A methionine on a helix lies in the middle of the site this nanobody addresses on its target, a bacterial RelE/ParE family toxin of a type II toxin-antitoxin system. All structures and binding effects here are computed, so experiments might show otherwise.

Target sequence: MSYRIEWLRSAVRELNALPVPVAMRIGEAVGRLAEKPRPSGCKKLTGHKDLWRIRIGNYRVIYFIGDAIKLVRIEKVSDRKDAYR

Starting nanobody, numbered sequentially rather than by an antibody scheme: QVQLQESGGGLVQAGGSLRLSCAASGSDGRIFFEGWYRQAPGKQRELVAAIRINGETYYANSVKGRFTISRDNAANTVYLQMNSLKPEDTAVYYCNVIVNSPRSPLGYYWGQGTQVTVSS

That methionine, target Met24, forms a nonpolar patch with Val20, Pro21 and Ala23, covered by the binder's Phe33, Tyr37, Leu47 and Tyr58. Beside it, binder Arg52 hydrogen-bonds to target Asn16. In the binder's CDR3 loop, Pro105 and Leu106 rest on target Trp7, and Tyr108 lies over target Gly27.

## Mutant 1

Ile98Asp + Tyr108Trp: a worse predicted binder. Ile98 grazed target Met24 and Tyr108 covered target Gly27, but the mutant cannot be placed reliably. A charge beside methionine or an oversized ring could each be responsible.

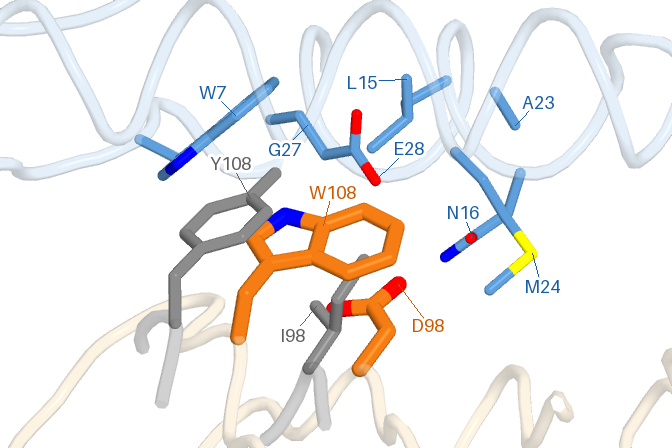
Tyr108Trp and Ile98Asp near target Met24, Gly27 and Glu28, with old side chains gray, new ones orange and target residues blue. In every panel, a dashed line is a polar contact in that particular model; the text goes by what most predictions agree on, which may be fewer bonds.

## Mutant 2

Engagement of the target by the Phe32Thr mutant is predicted to stay about the same. The CDR1 phenylalanine lay against target Val12 and Asn16, whereas threonine only brushes Asn16. The ring therefore seems dispensable, though the mutation is not kept.

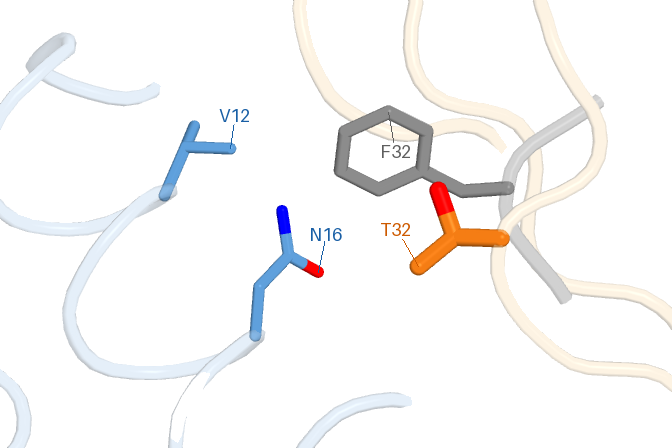
Phe32Thr beside target Val12 and Asn16.

## Mutant 3

Given Pro105Val, the model expects essentially unaltered binding. Proline sat on target Trp7, and valine leans on neighboring Glu6 instead. This looks like an even trade, and the starting design stays.

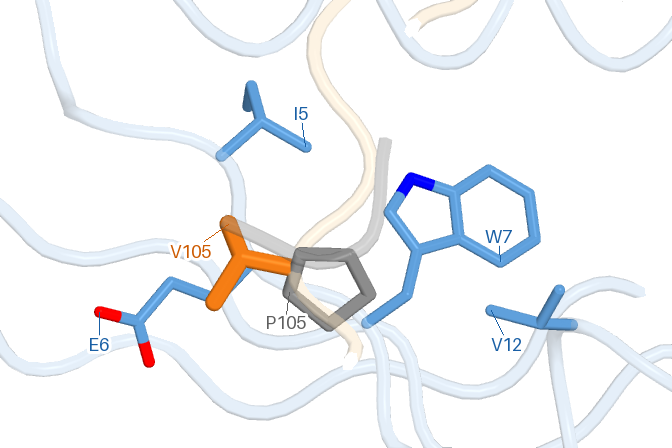
Pro105Val with target Ile5, Glu6, Trp7 and Val12.

## Mutant 4

The Arg52Tyr + Glu56Ile + Leu106Met mutant looks, as modelled, like a worse binder than the best design so far, and its placement is uncertain. Arg52 hydrogen-bonded to target Asn16 and the backbone of Asn16 and Leu18, Glu56 skimmed target Val20, and Leu106 met target Trp7. Tyrosine cannot reproduce arginine's spread of hydrogen bond donors, a plausible cause that is not tested alone.

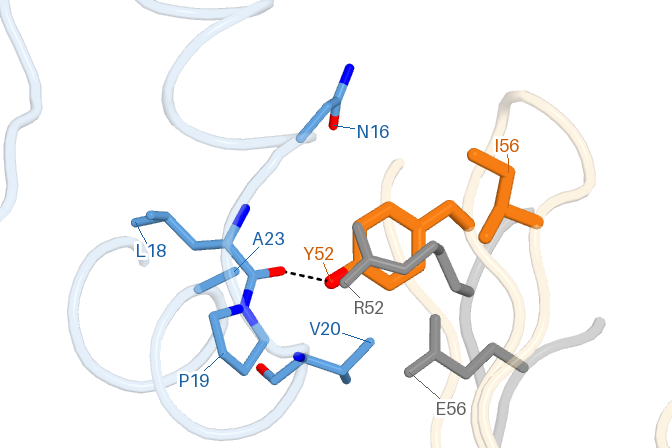
Arg52Tyr and Glu56Ile near target Asn16, Leu18 and Val20.

## Mutant 5

Introducing Pro105Leu + Leu106Glu into the binder lowers its predicted affinity. Both original residues leaned on target Trp7, and no dependable arrangement emerges for their replacements. A carboxylate may be a poor substitute for leucine against that ring.

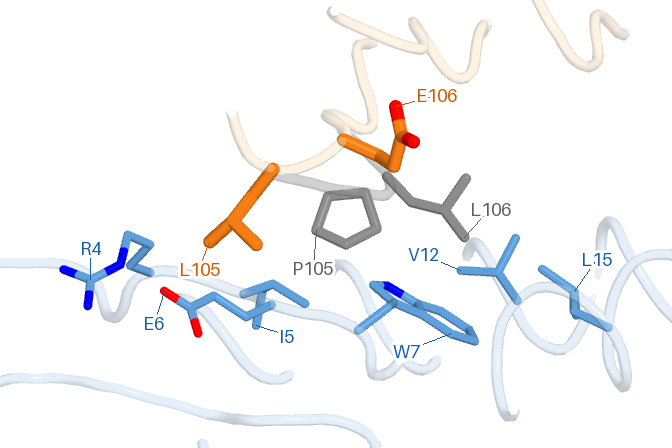
Leu106Glu and Pro105Leu laid onto the earlier design's pose, near target Glu6, Trp7 and Val12.

## Mutant 6

Ser104Asp + Pro105Val: no real change in predicted binding. Serine's faint touch on target Ile5 and proline's contact with target Trp7 vanish, with nothing lasting in their place. These contacts apparently matter little in the starting design, which remains the best so far.

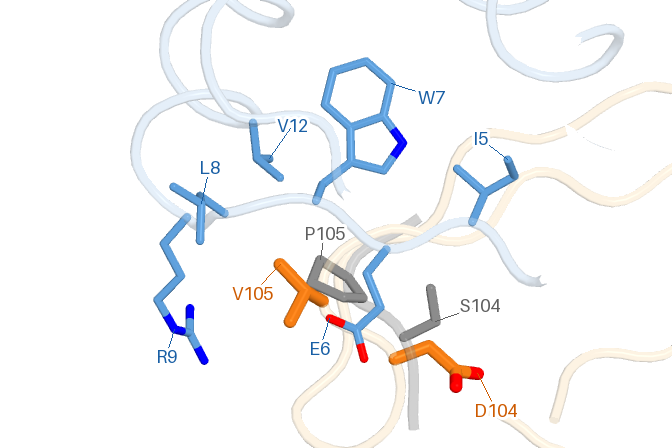
Pro105Val and Ser104Asp beside the target stretch from Ile5 to Arg9.

## Mutant 7

Engagement of the target by the Phe32Leu mutant is predicted to strengthen. Leucine touches target Val12 and Asn16 more lightly than phenylalanine did, but binder Phe33 now settles against Asn16. Perhaps leucine gives its neighbor room while retaining nonpolar bulk that threonine lacked. The mutation is carried forward.

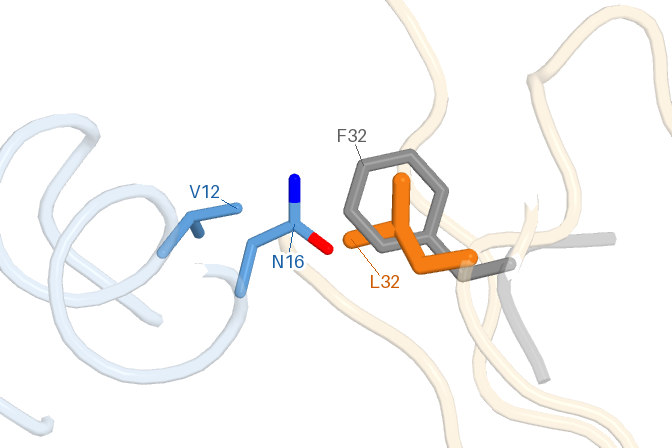
Phe32Leu beside target Val12 and Asn16.

## Mutant 8

Given Asn100Arg + Ser104Thr + Tyr108Gln, the model expects improved binding. Gln108 still covers target Gly27 and adds a hydrogen bond to its backbone, which glycine leaves accessible. Arg100 touches target Val12 less than asparagine did, and Thr104 just reaches target Trp7.

Elsewhere, binder Tyr37 exchanges packing on target Met24 for a bond to its backbone and contact with Glu28, while binder Arg52 gains a bond to target Asn16. The added hydrogen bonds may explain the gain, and all three mutations are kept.

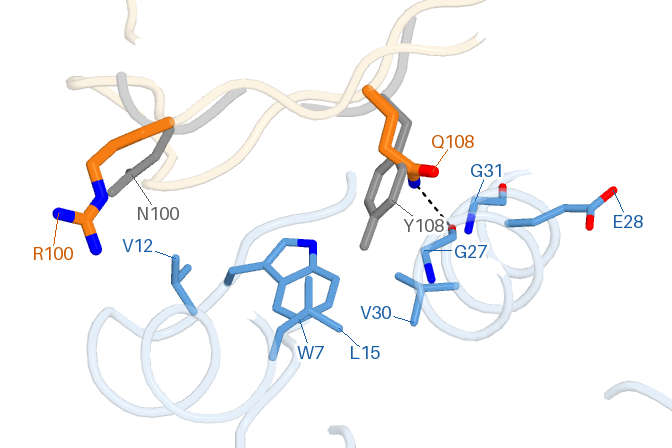
Tyr108Gln and Asn100Arg with target Val12, Gly27 and Glu28.

## Mutant 9

The Glu34Trp + Asn54Thr + Pro105Leu mutant looks like a weaker predicted binder than the best design so far. Proline now sits on target Arg9, and leucine extends that contact to Trp7 and Leu8. Thr54 stays off the target. Trp34, like the glutamate, hardly reaches target Met24, and binder Asn96 loses its contact there as Tyr37 regains one. The bulky ring may disturb its neighbors.

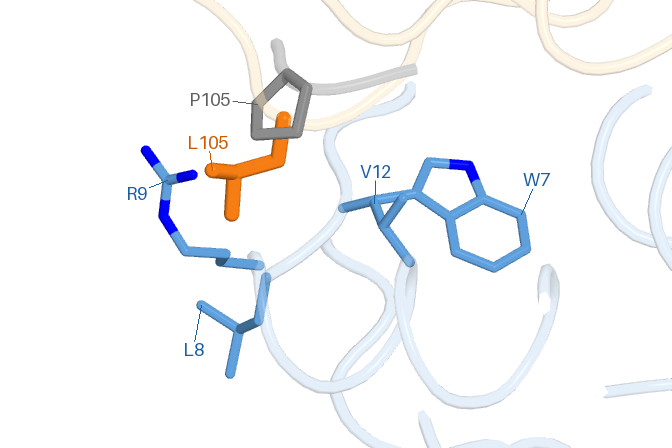
Pro105Leu with target Trp7, Leu8 and Arg9.

## Mutant 10

Introducing only Glu34Trp + Pro105Leu also lowers predicted affinity, so the loss does not require Asn54Thr. Leu105 lands on target Arg4 and Glu6, and Trp34 again adds little at target Met24. Binder Asn96 leaves that methionine, and binder Tyr37 and Tyr58 lose hydrogen bonds to the target. Either mutation could be at fault.

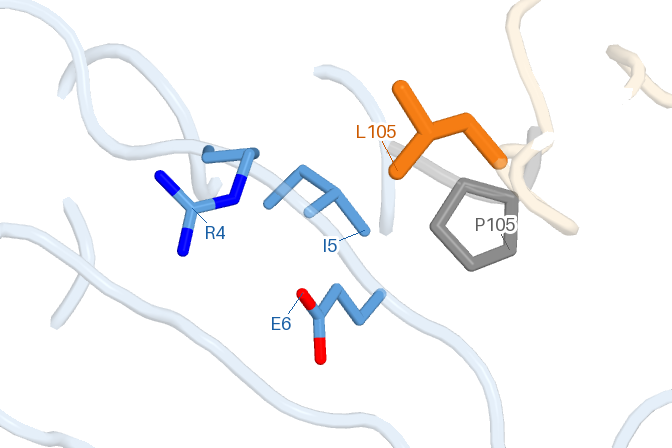
Pro105Leu near target Arg4, Ile5 and Glu6, with the old binder laid onto the new pose.

## Mutant 11

Leu32Ile + Leu106Ser: a worse binder by prediction. Ile32 meets target Val12 instead of Asn16. Ser106 pairs its backbone with that of target Trp7 but gives up leucine's packing on Trp7 and Val12. The binder shifts, its Phe33 leaving target Asn16 and Val20 and its Arg52 losing a bond to Asn16. New backbone bonds along CDR3 apparently cannot repay these losses.

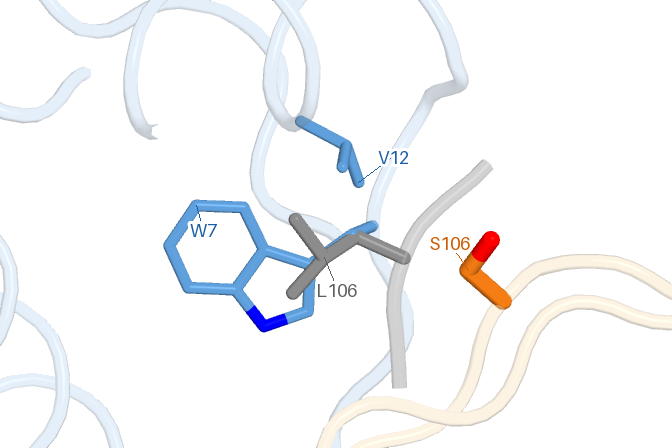
Leu106Ser near target Trp7 and Val12, with the old binder laid onto the new pose.

## Mutant 12

Engagement of the target by the Asn54Thr + Ser101Asp + Pro105Leu mutant is predicted to intensify greatly. Leu105 keeps proline's contact with target Arg9 and adds Trp7, while binder Leu106 reaches target Leu15. Positions 54 and 101 make no stable contact before or after, although Asp101 might complement target Arg9 at a distance.

No single mutation can claim the gain, and all three are kept. Since Leu105 is evidently acceptable, Trp34 becomes the likelier culprit in mutants 9 and 10.

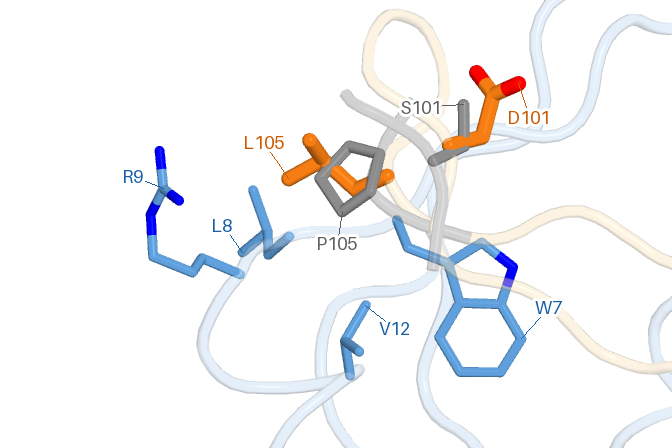
Pro105Leu and Ser101Asp with target Trp7, Leu8, Arg9 and Val12.

## Mutant 13

Given Phe33His, the model expects diminished binding. Phenylalanine spanned target Asn16, Val20, Ala23 and Met24. Histidine hydrogen-bonds to Asn16 but packs only against Met24. Binder Leu47 and Ala50 also lose that methionine, and binder Arg52 loses a bond to Asn16. This lone mutation suggests that the patch prefers a broad nonpolar ring to a polar one.

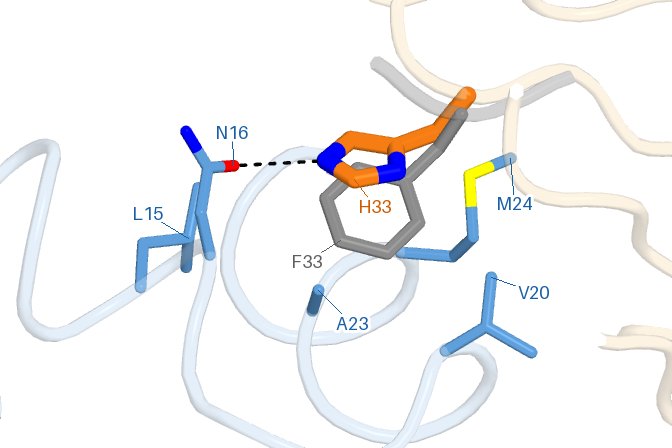
Phe33His among target Asn16, Val20, Ala23 and Met24.

## Mutant 14

The Leu32Val + Thr104Gly + Leu105Phe mutant looks, as modelled, far worse than the best design so far. Leu32 touched target Asn16, Thr104 lay along target Ile5 and Glu6 with a backbone bond to Trp7, and Leu105 covered target Trp7 and Arg9. Glycine may loosen that backbone pairing, but without a trustworthy structure the cause stays open.

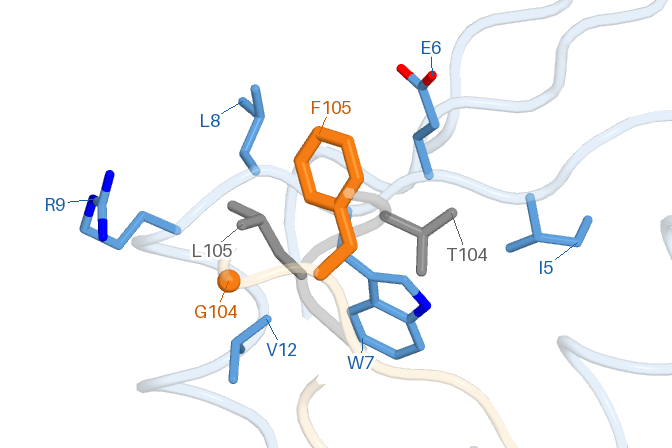
Leu105Phe and Thr104Gly laid onto the earlier design's pose, near target Ile5, Glu6, Trp7 and Arg9.

## Mutant 15

Introducing Ala50Val + Tyr58Gly + Leu106Glu sharply lowers predicted affinity. Val50 keeps alanine's contact with target Met24, but Gly58 cannot replace tyrosine's cover of target Val20 and Pro21 or its hydrogen bond to Arg25. Glu106 gains a salt bridge to target Arg9 and a backbone bond to Trp7, yet the binder moves and its Phe33 leaves target Asn16, Val20 and Ala23. Uncovering the nonpolar patch probably costs more than the charge pair earns.

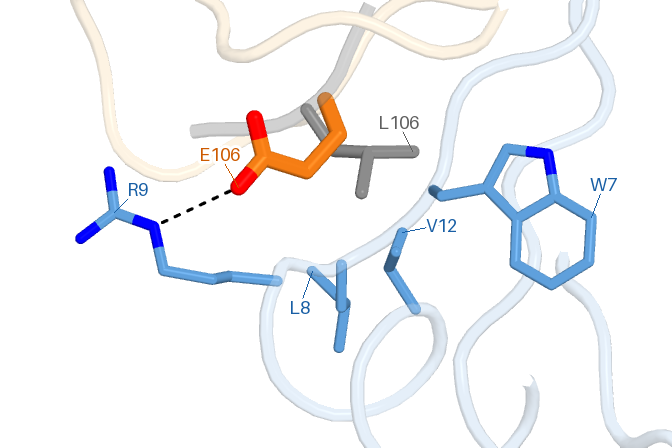
Leu106Glu near target Trp7, Arg9 and Val12, with the old binder laid onto the new pose.

## Mutant 16

Ile53Asn + Gly107Ala: a better predicted binder. Neither position holds the target before or after. Binder Glu56 even loses a bond to the backbone of target Val20, and binder Leu106 leaves target Leu15, so contacts do not explain the gain. Alanine might stiffen CDR3, and asparagine might suit an exposed spot in CDR2. Both are carried forward.

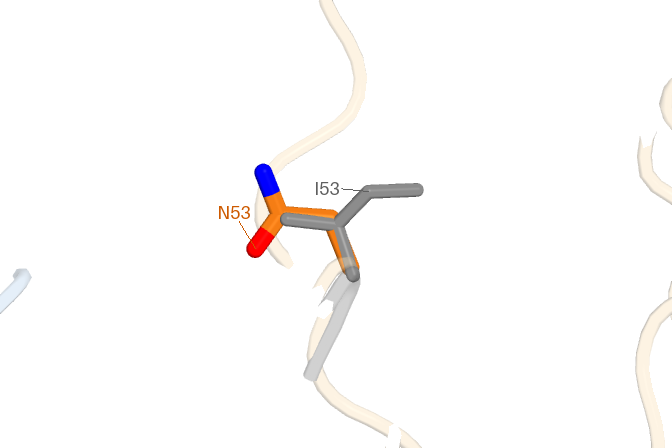
Ile53Asn, with no target residue close enough to be drawn.

## Mutant 17

Engagement of the target by the Phe33Asn + Gly35Tyr + Arg100Val mutant is predicted to fall steeply. Asn33 offers a hydrogen bond to target Asn16 in place of the ring's broad packing, and Val100 loses arginine's light contacts. Tyr35 presses on target Ala23 and Met24, where glycine scarcely reached. The binder is displaced, and its Ile98 leaves the methionine. A polar residue at 33 and crowding at 35 may both contribute.

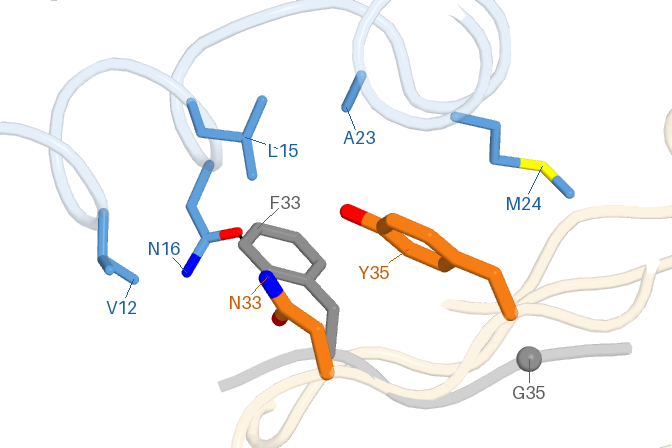
Phe33Asn and Gly35Tyr near target Asn16, Ala23 and Met24, with the old binder laid onto the new pose.

## Mutant 18

Given Gly35Ile + Leu106Tyr, the model expects greatly diminished binding. Ile35 bears on target Met24, while Tyr106 trades packing on target Trp7 for a backbone bond and lies against Arg9 and Val12. The binder shifts again, separating its Phe33, Leu47 and Tyr58 from target Asn16, Pro21 and Arg25, respectively. Bulk at 35 may act as a wedge, though it is never tested alone.

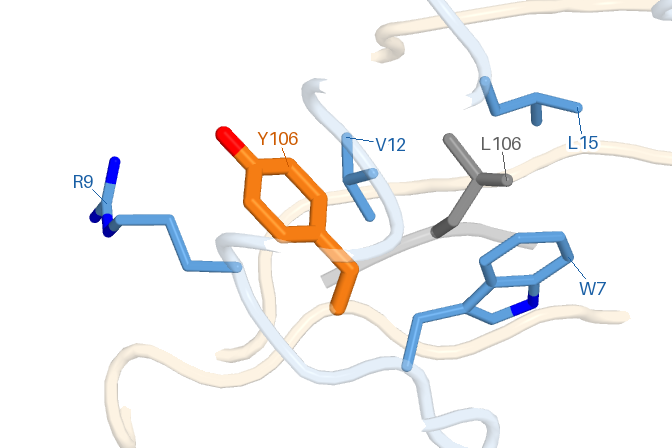
Leu106Tyr with target Trp7, Arg9, Val12 and Leu15.

## The final design

The best design overall is mutant 16, predicted to bind far better than the start, with a confidently modelled interface. It carries Phe32Leu + Ile53Asn + Asn54Thr + Asn100Arg + Ser101Asp + Ser104Thr + Pro105Leu + Gly107Ala + Tyr108Gln.

Final sequence: QVQLQESGGGLVQAGGSLRLSCAASGSDGRILFEGWYRQAPGKQRELVAAIRNTGETYYANSVKGRFTISRDNAANTVYLQMNSLKPEDTAVYYCNVIVRDPRTLLAQYWGQGTQVTVSS

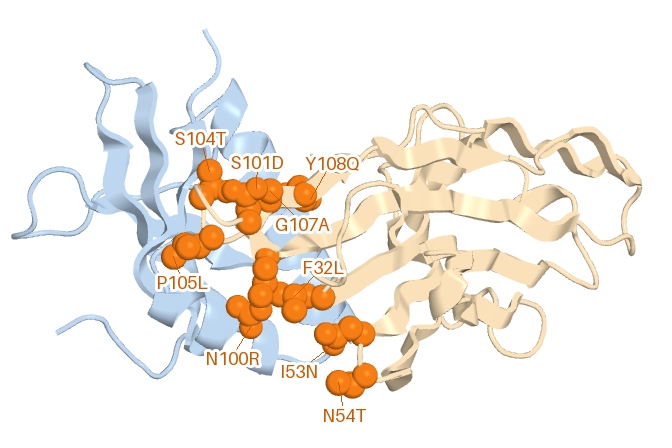
The whole final complex, with the target pale blue, the binder pale orange and side chains that differ from the start as orange spheres.

## What this target wants

The predictions favor a close nonpolar cover over target Val20, Pro21, Ala23 and Met24. Binder Phe33 has the most direct support, and Leu47, Ala50, Tyr58 and Ile98 complete the surface. Around it, they favor hydrogen bond donors that reach the target's backbone: binder Arg52 to Asn16 and Leu18, Tyr37 to Met24, and Gln108 to Gly27. At binder position 32, leucine does better than phenylalanine or threonine.

Around target Trp7, the favored CDR3 pairs backbones through Thr104 and packs leucines at 105 and 106, although that evidence comes mostly from combined mutations.

The predictions disfavor polar replacements for binder Phe33. Less certainly, because other mutations came along, they argue against bulk at 34 or 35, a charge at 98, removing Arg52 or Tyr58, glycine at 104, and replacing Leu106. Above all, they discourage gaining a hydrogen bond or salt bridge at the expense of the fit over the methionine patch.